The target was a histidine kinase from Lysobacter, or one domain of it: MSVPLDDATERQWRHGLRNELNVITMAVSTALAMLDHGAEPERIREHLKRAEAGCKRCRTMVMDPRDAAEHP

The starting binder was a nanobody, numbered sequentially along its chain: QVQLQESGGGLVQAGGSLRLSCAASGRPFSLENAGWYRQAPGKEREFVATIDSYGETYNADSVKGRFTISRDNAKNTVYLQMNSLKPEDTAVYYCAYVIRVPSGGGRPSREPFYWGQGTQVTVSS

Folding the sequences together gives this model.
């Protein structure tokens, strides 16, 4: 990150990251519960794909914080 | 923006029942996933139950057979029916929603996440 974010932009960025981490956590929690209950593998995979997408969004937000803050 | 409000918590004796509600208000949305978590004093917040966009439900092992999550799409409300309550169920219960919002212009849809503020459940022996 070559230019520091101002306070308002940083707060928006942190909010977006927390949002994605919560999405990831819920998707993983759901997938683990489904596995424990013997749910169909395709349904488990669907939730794991949602977690993976959340991780990719987090990576993007870390690499381009200003754009992420402007598009929450 | 979407806001979540839990209700239905309180004090109940062991063996009793409570039904928690999590009502969503604000702009229209498509629900991708909803769940209930709980946090006892001194412990990390833990998963309790989930319901997905297909309406399939799954519970943590510790509450299997005793708790049932459900949803009413017309009321934008998710419920947790808690039966056969035990003192170890004492905690603040939080609902959580993941919704889908179209982005437009060919951008991928977003999945905002919302927590409720929590409702206390206390089970006395």
């Amino acid at each position: 990150m070559s230019v520091p974010l101002d306070d308002a932009t940083e707060r928006q960025w942190r909010h977006g990251l927390r949002n994605e981490l919560n999405v990831i956590t819920m998707a993983v929690s759901t997938a683990l519960a489904m596995l424990d209950h013997g749910a169909e593998p395709e349904r488990i995979r669907e939730h794991l794909k949602r977690a993976e997408a959340g991780c990719k969004r987090c990576r993007t937000m870390v690499m381009d914080p200003r754009d992420a803050a402007e598009h929450p | 923006q979407v806001q979540l409000q839990e209700s239905g918590g309180g004090l109940v004796q062991a063996g009793g029942s409570l039904r928690l509600s999590c009502a969503a208000s604000g702009r229209p949305f498509s629900l991708e996933n909803a769940g209930w978590y709980r946090q006892a004093p001194g412990k990390e917040r833990e998963f309790v139950a989930t319901i997905d966009s297909y309406g399939e439900t799954y519970n943590a092992d510790s509450v299997k057979g005793r708790f049932t999550i459900s949803r009413d799409n017309a009321k934008n409300t998710v419920y947790l029916q808690m039966n056969s309550l035990k003192p170890e169920d004492t905690a603040v219960y939080y609902c959580a929603y993941v919704i889908r919002v179209p982005s437009g212009g060919g951008r991928p849809s977003r999945e905002p996440f919302y927590w409720g503020q929590g409702t206390q459940v206390t089970v006395s022996s």

All structures and outcomes came from comparing computed models, and none was measured.

## Design 1: Ala34→Trp

Binding with Ala34→Trp in CDR1 was predicted to worsen greatly against the starting nanobody, which served as the reference. Ala34 had only grazed target Met26, and the variant could not be placed reliably. The indole may have been hard to accommodate in this sequence, but so slight a contact explained little.

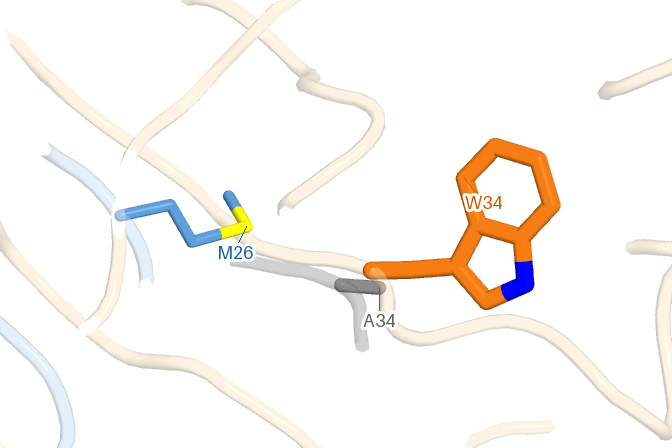
Ala34→Trp overlaid on the reference pose near target Met26, with the old side chain gray, the new one orange and the target blue. Only one of the repeated predictions is pictured each time, with dashes for its possible hydrogen bonds; the text follows the consensus of the predictions, so the two can differ.

## Design 2: Tyr58→Arg

Tyr58→Arg in CDR2 was flagged as probably binding far more loosely than the reference. The tyrosine had rested against target Ala33, Met34, His37 and Ala39. A flexible, charged side chain presumably suited this largely nonpolar patch poorly, and no dependable complex emerged.

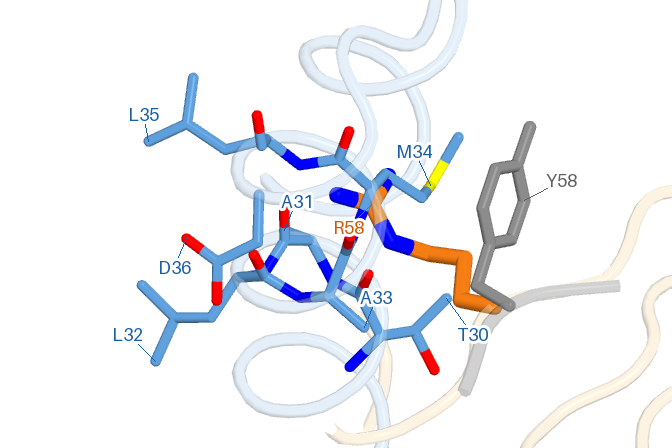
Tyr58→Arg overlaid on the reference pose near target Ala33 and Met34.

## Design 3: Asn33→Phe

In simulations of the complex, the CDR1 variant Asn33→Phe bound about as favorably as the reference, and it was not retained. Phenylalanine kept the packing against target Met26 and exchanged a hydrogen bond to Thr30 for contact with Ala27 and Arg50. The added packing may have offset the lost bond.

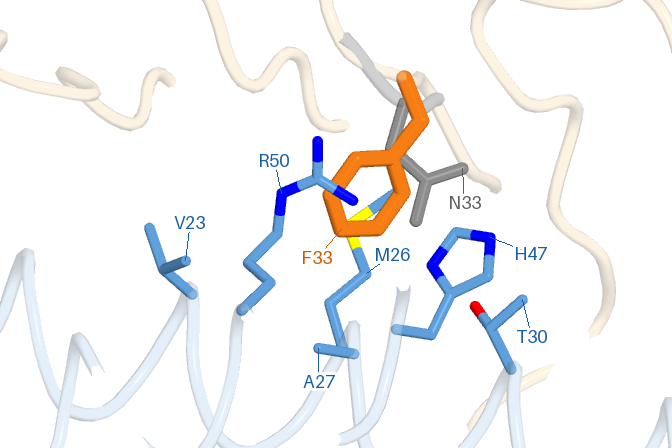
Asn33→Phe with target Met26, Ala27, Thr30 and Arg50.

## Design 4: Thr50→Gln

Predicted binding worsened with Thr50→Gln in CDR2. The threonine had both touched and hydrogen-bonded to target Thr30. Glutamine is also polar but may have been too long for this close pairing, although its placement was uncertain.

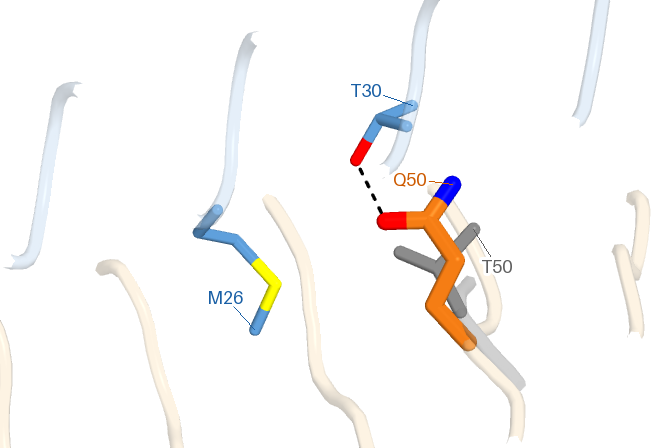
Thr50→Gln with target Met26 and Thr30.

## Design 5: Ala96→Asn

Ala96→Asn in CDR3 was expected to bind more loosely than the reference. Ala96 had made only marginal contact with target Met26, and the variant had no reliable pose. The contacts left the loss unexplained, though a larger, polar group may have fitted poorly at the base of the loop.

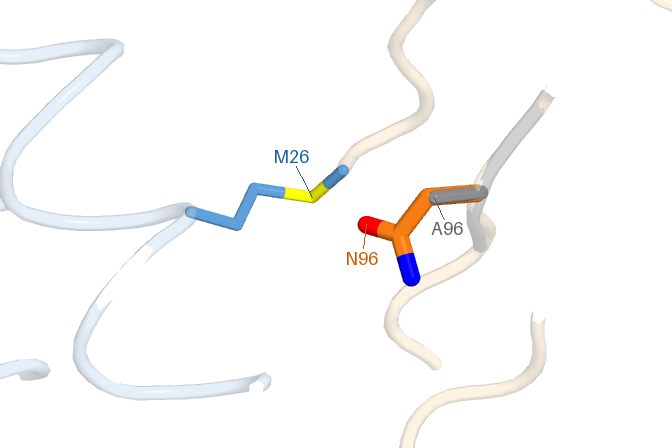
Ala96→Asn overlaid on the reference pose near target Met26.

## Design 6: Glu56→Lys

In the modelled complex, the CDR2 variant Glu56→Lys bound far less favorably than the reference. Glu56 had formed a salt bridge with target Arg43. Reversing the charge probably turned attraction into repulsion, and the binding mode became uncertain.

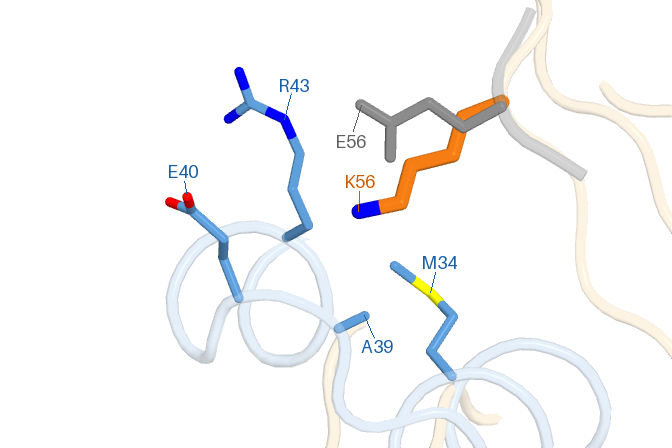
Glu56→Lys overlaid on the reference pose near target Glu40 and Arg43.

## Design 7: Phe113→Asn

Computed binding deteriorated sharply with Phe113→Asn in CDR3. The ring had lain against target Asn22, Val23 and Met26, while its backbone hydrogen-bonded to Asn19. A small amide probably could not cover this stretch of helix, and the variant found no convincing pose.

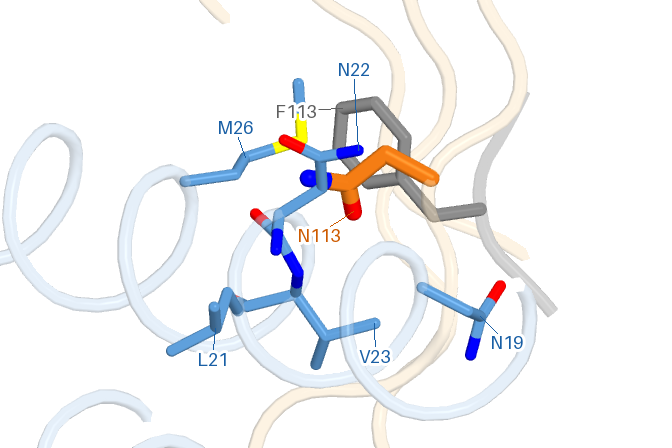
Phe113→Asn overlaid on the reference pose near target Asn19, Asn22, Val23 and Met26.

## Design 8: Glu111→Ile

Glu111→Ile in CDR3 was flagged as a probably much weaker binder than the reference. Glu111 had made salt bridges with target Arg50 and Arg57 and a backbone hydrogen bond to Asn19. The model was unreliable, but the β-branched isoleucine may have removed the charge pairing without supplying useful contacts in return.

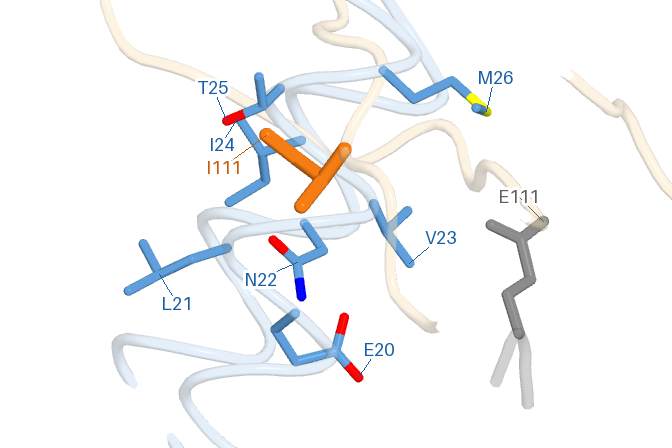
Glu111→Ile overlaid on the reference pose near target Glu20 and Val23.

## Design 9: Asp52→Glu

In simulations, the CDR2 variant Asp52→Glu bound much less favorably than the reference. Asp52 had merely brushed target His47, and the variant could not be positioned with confidence, so the contacts gave no explanation. Because the charge was conserved, the loss suggested sensitivity to side-chain length.

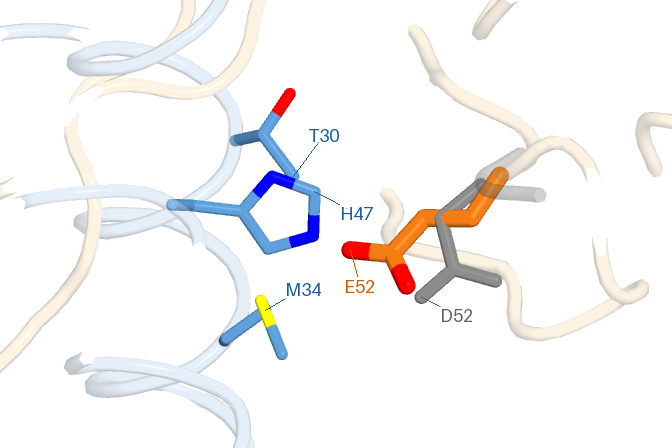
Asp52→Glu overlaid on the reference pose near target Thr30, Met34 and His47.

## Design 10: Asn33→Asp

Binding with Asn33→Asp in CDR1 was predicted to fall steeply, and no trustworthy pose was obtained. Asn33 had contacted target Met26 and hydrogen-bonded to Thr30. Since phenylalanine had given up that bond without penalty, the likelier cost was partial burial of a negative charge.

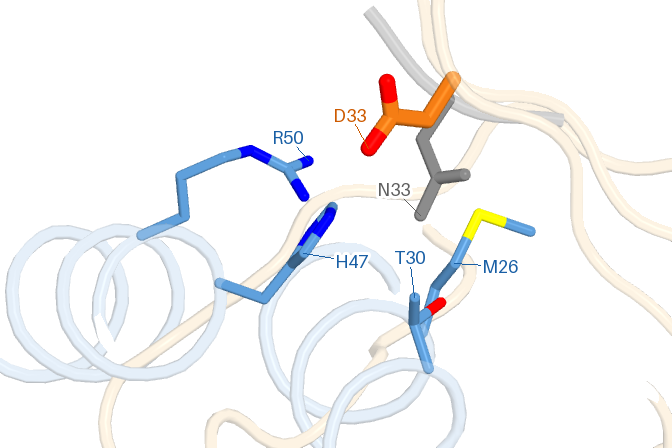
Asn33→Asp overlaid on the reference pose near target Met26 and Thr30.

## Design 11: Tyr54→Lys

Tyr54→Lys in CDR2 was expected to bind far more loosely than the reference. Tyr54 had packed against target Glu46 and hydrogen-bonded to it. Lysine could in principle pair with that carboxylate, yet no well-defined complex formed, suggesting that the ring's shape mattered more than an opposite charge.

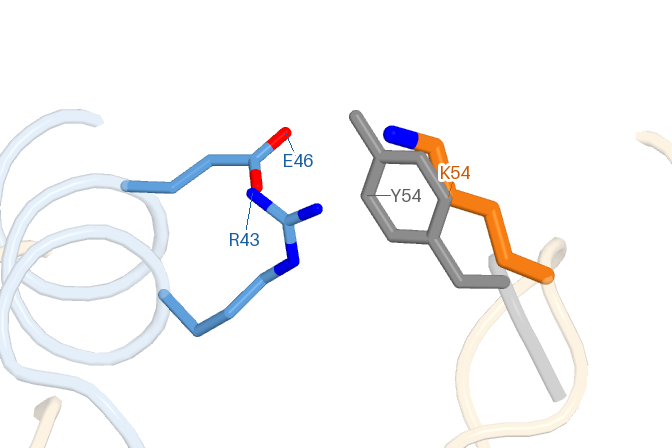
Tyr54→Lys overlaid on the reference pose near target Arg43 and Glu46.

## Design 12: Phe113→Leu

When modelled with the target, the CDR3 variant Phe113→Leu bound far less favorably than the reference. Leucine preserved hydrophobicity but, like asparagine, left the pose unresolved. The surface formed by target Asn22, Val23 and Met26 thus appeared to need a broad, flat ring.

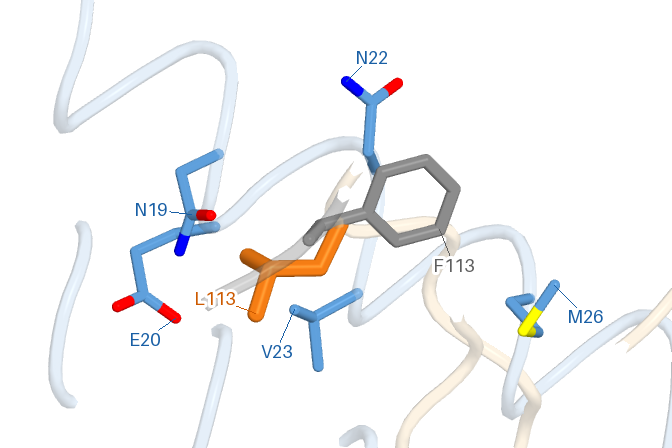
Phe113→Leu overlaid on the reference pose near target Asn22, Val23 and Met26.

## Design 13: Glu111→Tyr

Predicted binding held with Glu111→Tyr in CDR3, and the reference was unchanged. Tyrosine kept the backbone bond to target Asn19 and replaced the salt bridges with packing against Val23 and Arg50. Binder Glu32 gained contact with target Arg50, while binder Arg110 let go of target Pro72. Aromatic packing apparently compensated for the lost charge where isoleucine had not.

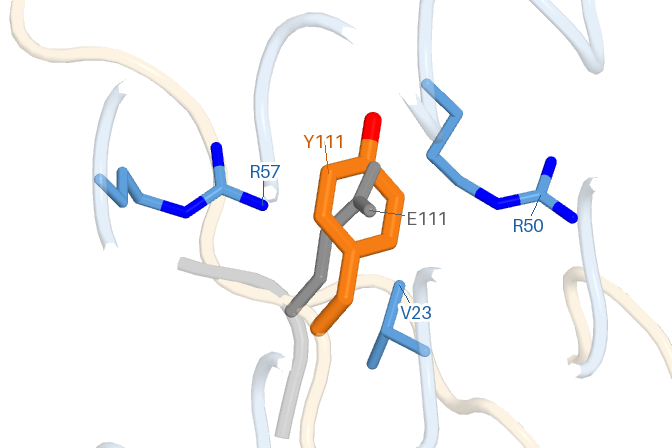
Glu111→Tyr with target Val23, Arg50 and Arg57.

## Design 14: Tyr58→Ser

Tyr58→Ser in CDR2 was flagged as probably much looser than the reference. Serine was presumably too small to span target Ala33, Met34, His37 and Ala39, and the variant lacked a credible pose. Together with the arginine result, this pointed to a need for aromatic or nonpolar bulk.

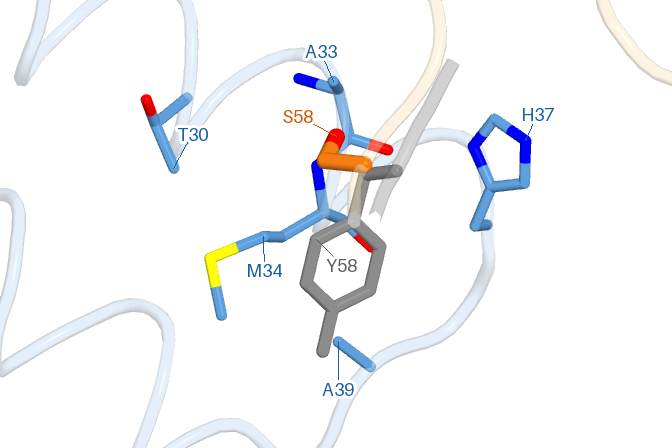
Tyr58→Ser overlaid on the reference pose near target Ala33, Met34, His37 and Ala39.

## Design 15: Arg110→Trp

In simulations, the CDR3 variant Arg110→Trp bound much less favorably than the reference. Arg110 had leaned on the target's terminal Pro72 and hydrogen-bonded to its backbone. Those contacts had been dispensable in design 13, so the rigid indole or the lost charge may have been responsible, but the model was too uncertain to tell.

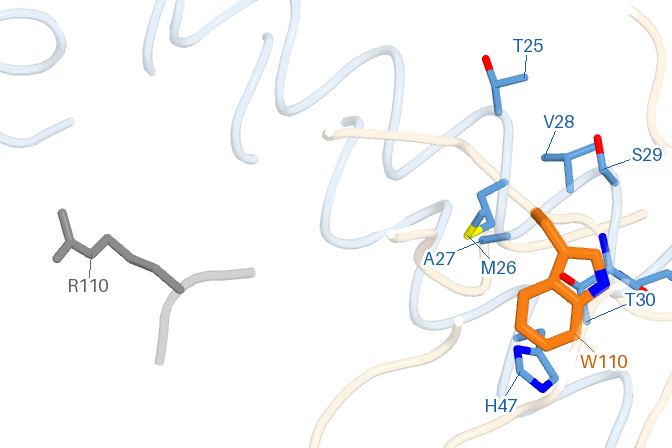
Arg110→Trp overlaid on the reference pose, with target Met26, Thr30 and His47.

## Design 16: Val98→Leu

Binding with Val98→Leu in CDR3 was predicted to improve, and this design became the reference. Valine had contacted target Val23 and Met26, whereas leucine contacted Val23 and Arg50. Its longer reach across the target's helical surface seemingly outweighed the loss of the salt bridge between binder Glu111 and target Arg57.

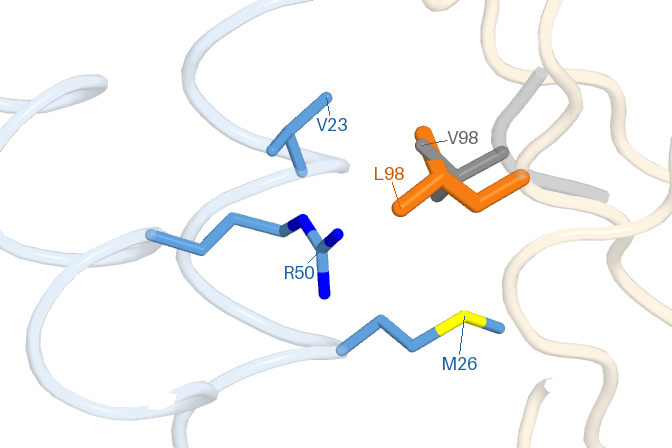
Val98→Leu with target Val23, Met26 and Arg50.

## Design 17: Pro112→Arg

Pro112→Arg, added in CDR3 alongside Leu98, was expected to bind more tightly than the reference and was carried forward. Proline had only skimmed target Asn19, and arginine touched Asn19 and Pro72 just as lightly. However, binder Glu111 now packed against target Arg50, and binder Arg100 no longer lay close to that like charge. The benefit was probably indirect, arising as the loop was freed from proline's constraint.

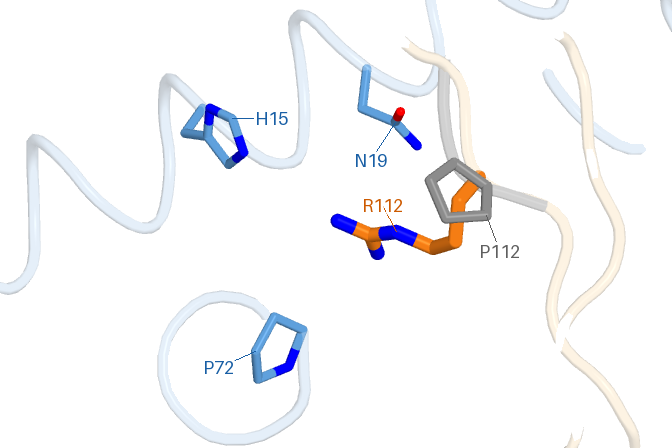
Pro112→Arg with target His15, Asn19 and Pro72.

## Design 18: Ala34→Thr

In the modelled complex, the CDR1 variant Ala34→Thr bound about as favorably as the new reference and was set aside. Like alanine, threonine scarcely reached target Met26. Binder Glu111 gained packing against target Val23 while binder Thr50 lost its hydrogen bond to target Thr30, changes that may have cancelled.

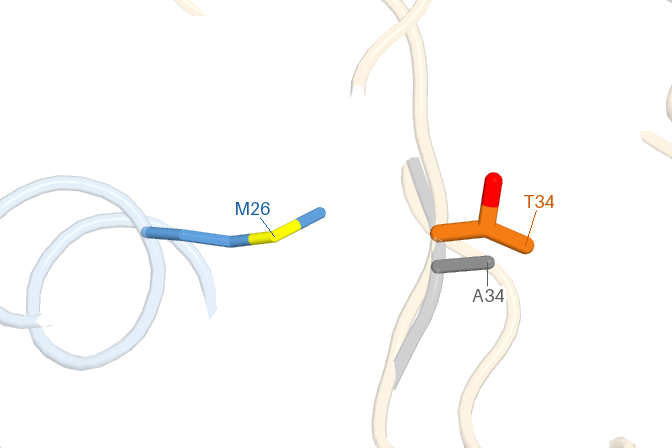
Ala34→Thr with target Met26.

## Design 19: Ala34→Trp

Predicted binding improved when Ala34→Trp was made in CDR1 of the reference carrying Leu98 and Arg112, and the mutation was kept. Tryptophan itself only grazed target Met26. Elsewhere, binder Glu32 packed against target Arg50, binder Asn33 hydrogen-bonded to the same arginine, and binder Tyr37 met target Thr25. Binder Thr50 lost its bond to target Thr30, and binder Phe113 its contact with target Val23. Since this mutation had fared far worse in design 1, the altered CDR3 may have allowed the indole to fit and reposition its neighbors.

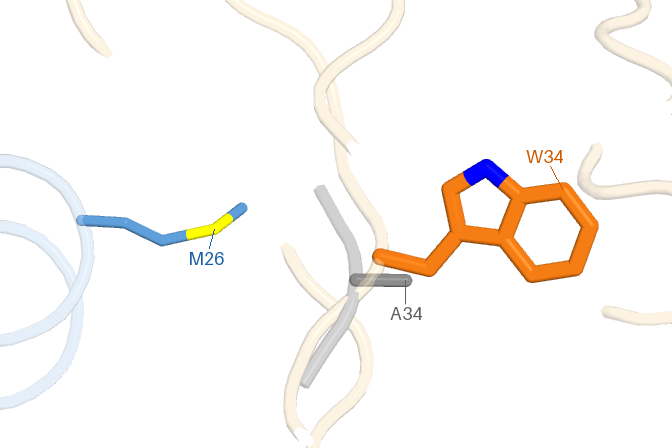
Ala34→Trp with target Met26.

## What the predictions favored

The best design combined Ala34→Trp, Val98→Leu and Pro112→Arg. It had a confidently modelled interface and was predicted to bind far better than the starting nanobody.

Its sequence was: QVQLQESGGGLVQAGGSLRLSCAASGRPFSLENWGWYRQAPGKEREFVATIDSYGETYNADSVKGRFTISRDNAKNTVYLQMNSLKPEDTAVYYCAYLIRVPSGGGRPSRERFYWGQGTQVTVSS

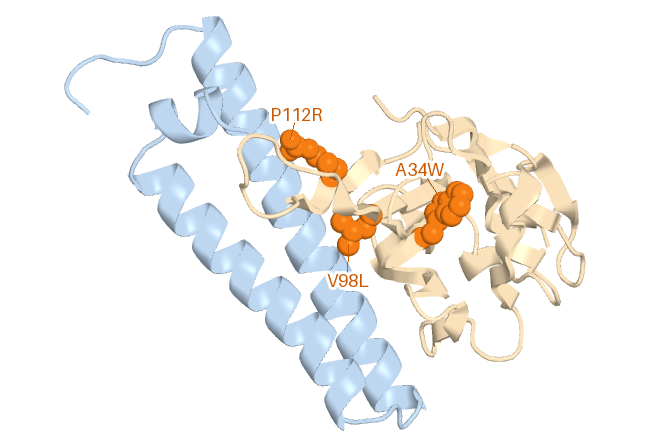
The final complex, with the target pale blue, the binder pale orange and the mutated side chains as orange spheres.

The predictions favored aromatic binder residues against the target's helices: Tyr58 on Ala33, Met34 and His37, Phe113 on Asn22 and Met26, and Tyr54 on Arg43 and Glu46. They also favored acids facing the target's arginines, with Asp52 and Glu56 at Arg43, and Glu111 at Arg50 and, once again in the final model, Arg57. Tyrosine was an acceptable alternative at binder position 111, as was phenylalanine for Asn33. Leucine was preferred at 98 and arginine at 110 and 112, while tryptophan at 34 helped only in the design already carrying both CDR3 mutations.

The changes to avoid in the binder were replacing the rings at 54, 58 or 113, reversing the charge at 56, introducing aspartate at 33, tryptophan at 110 or isoleucine at 111, and lengthening the short side chains at 50, 52 or 96.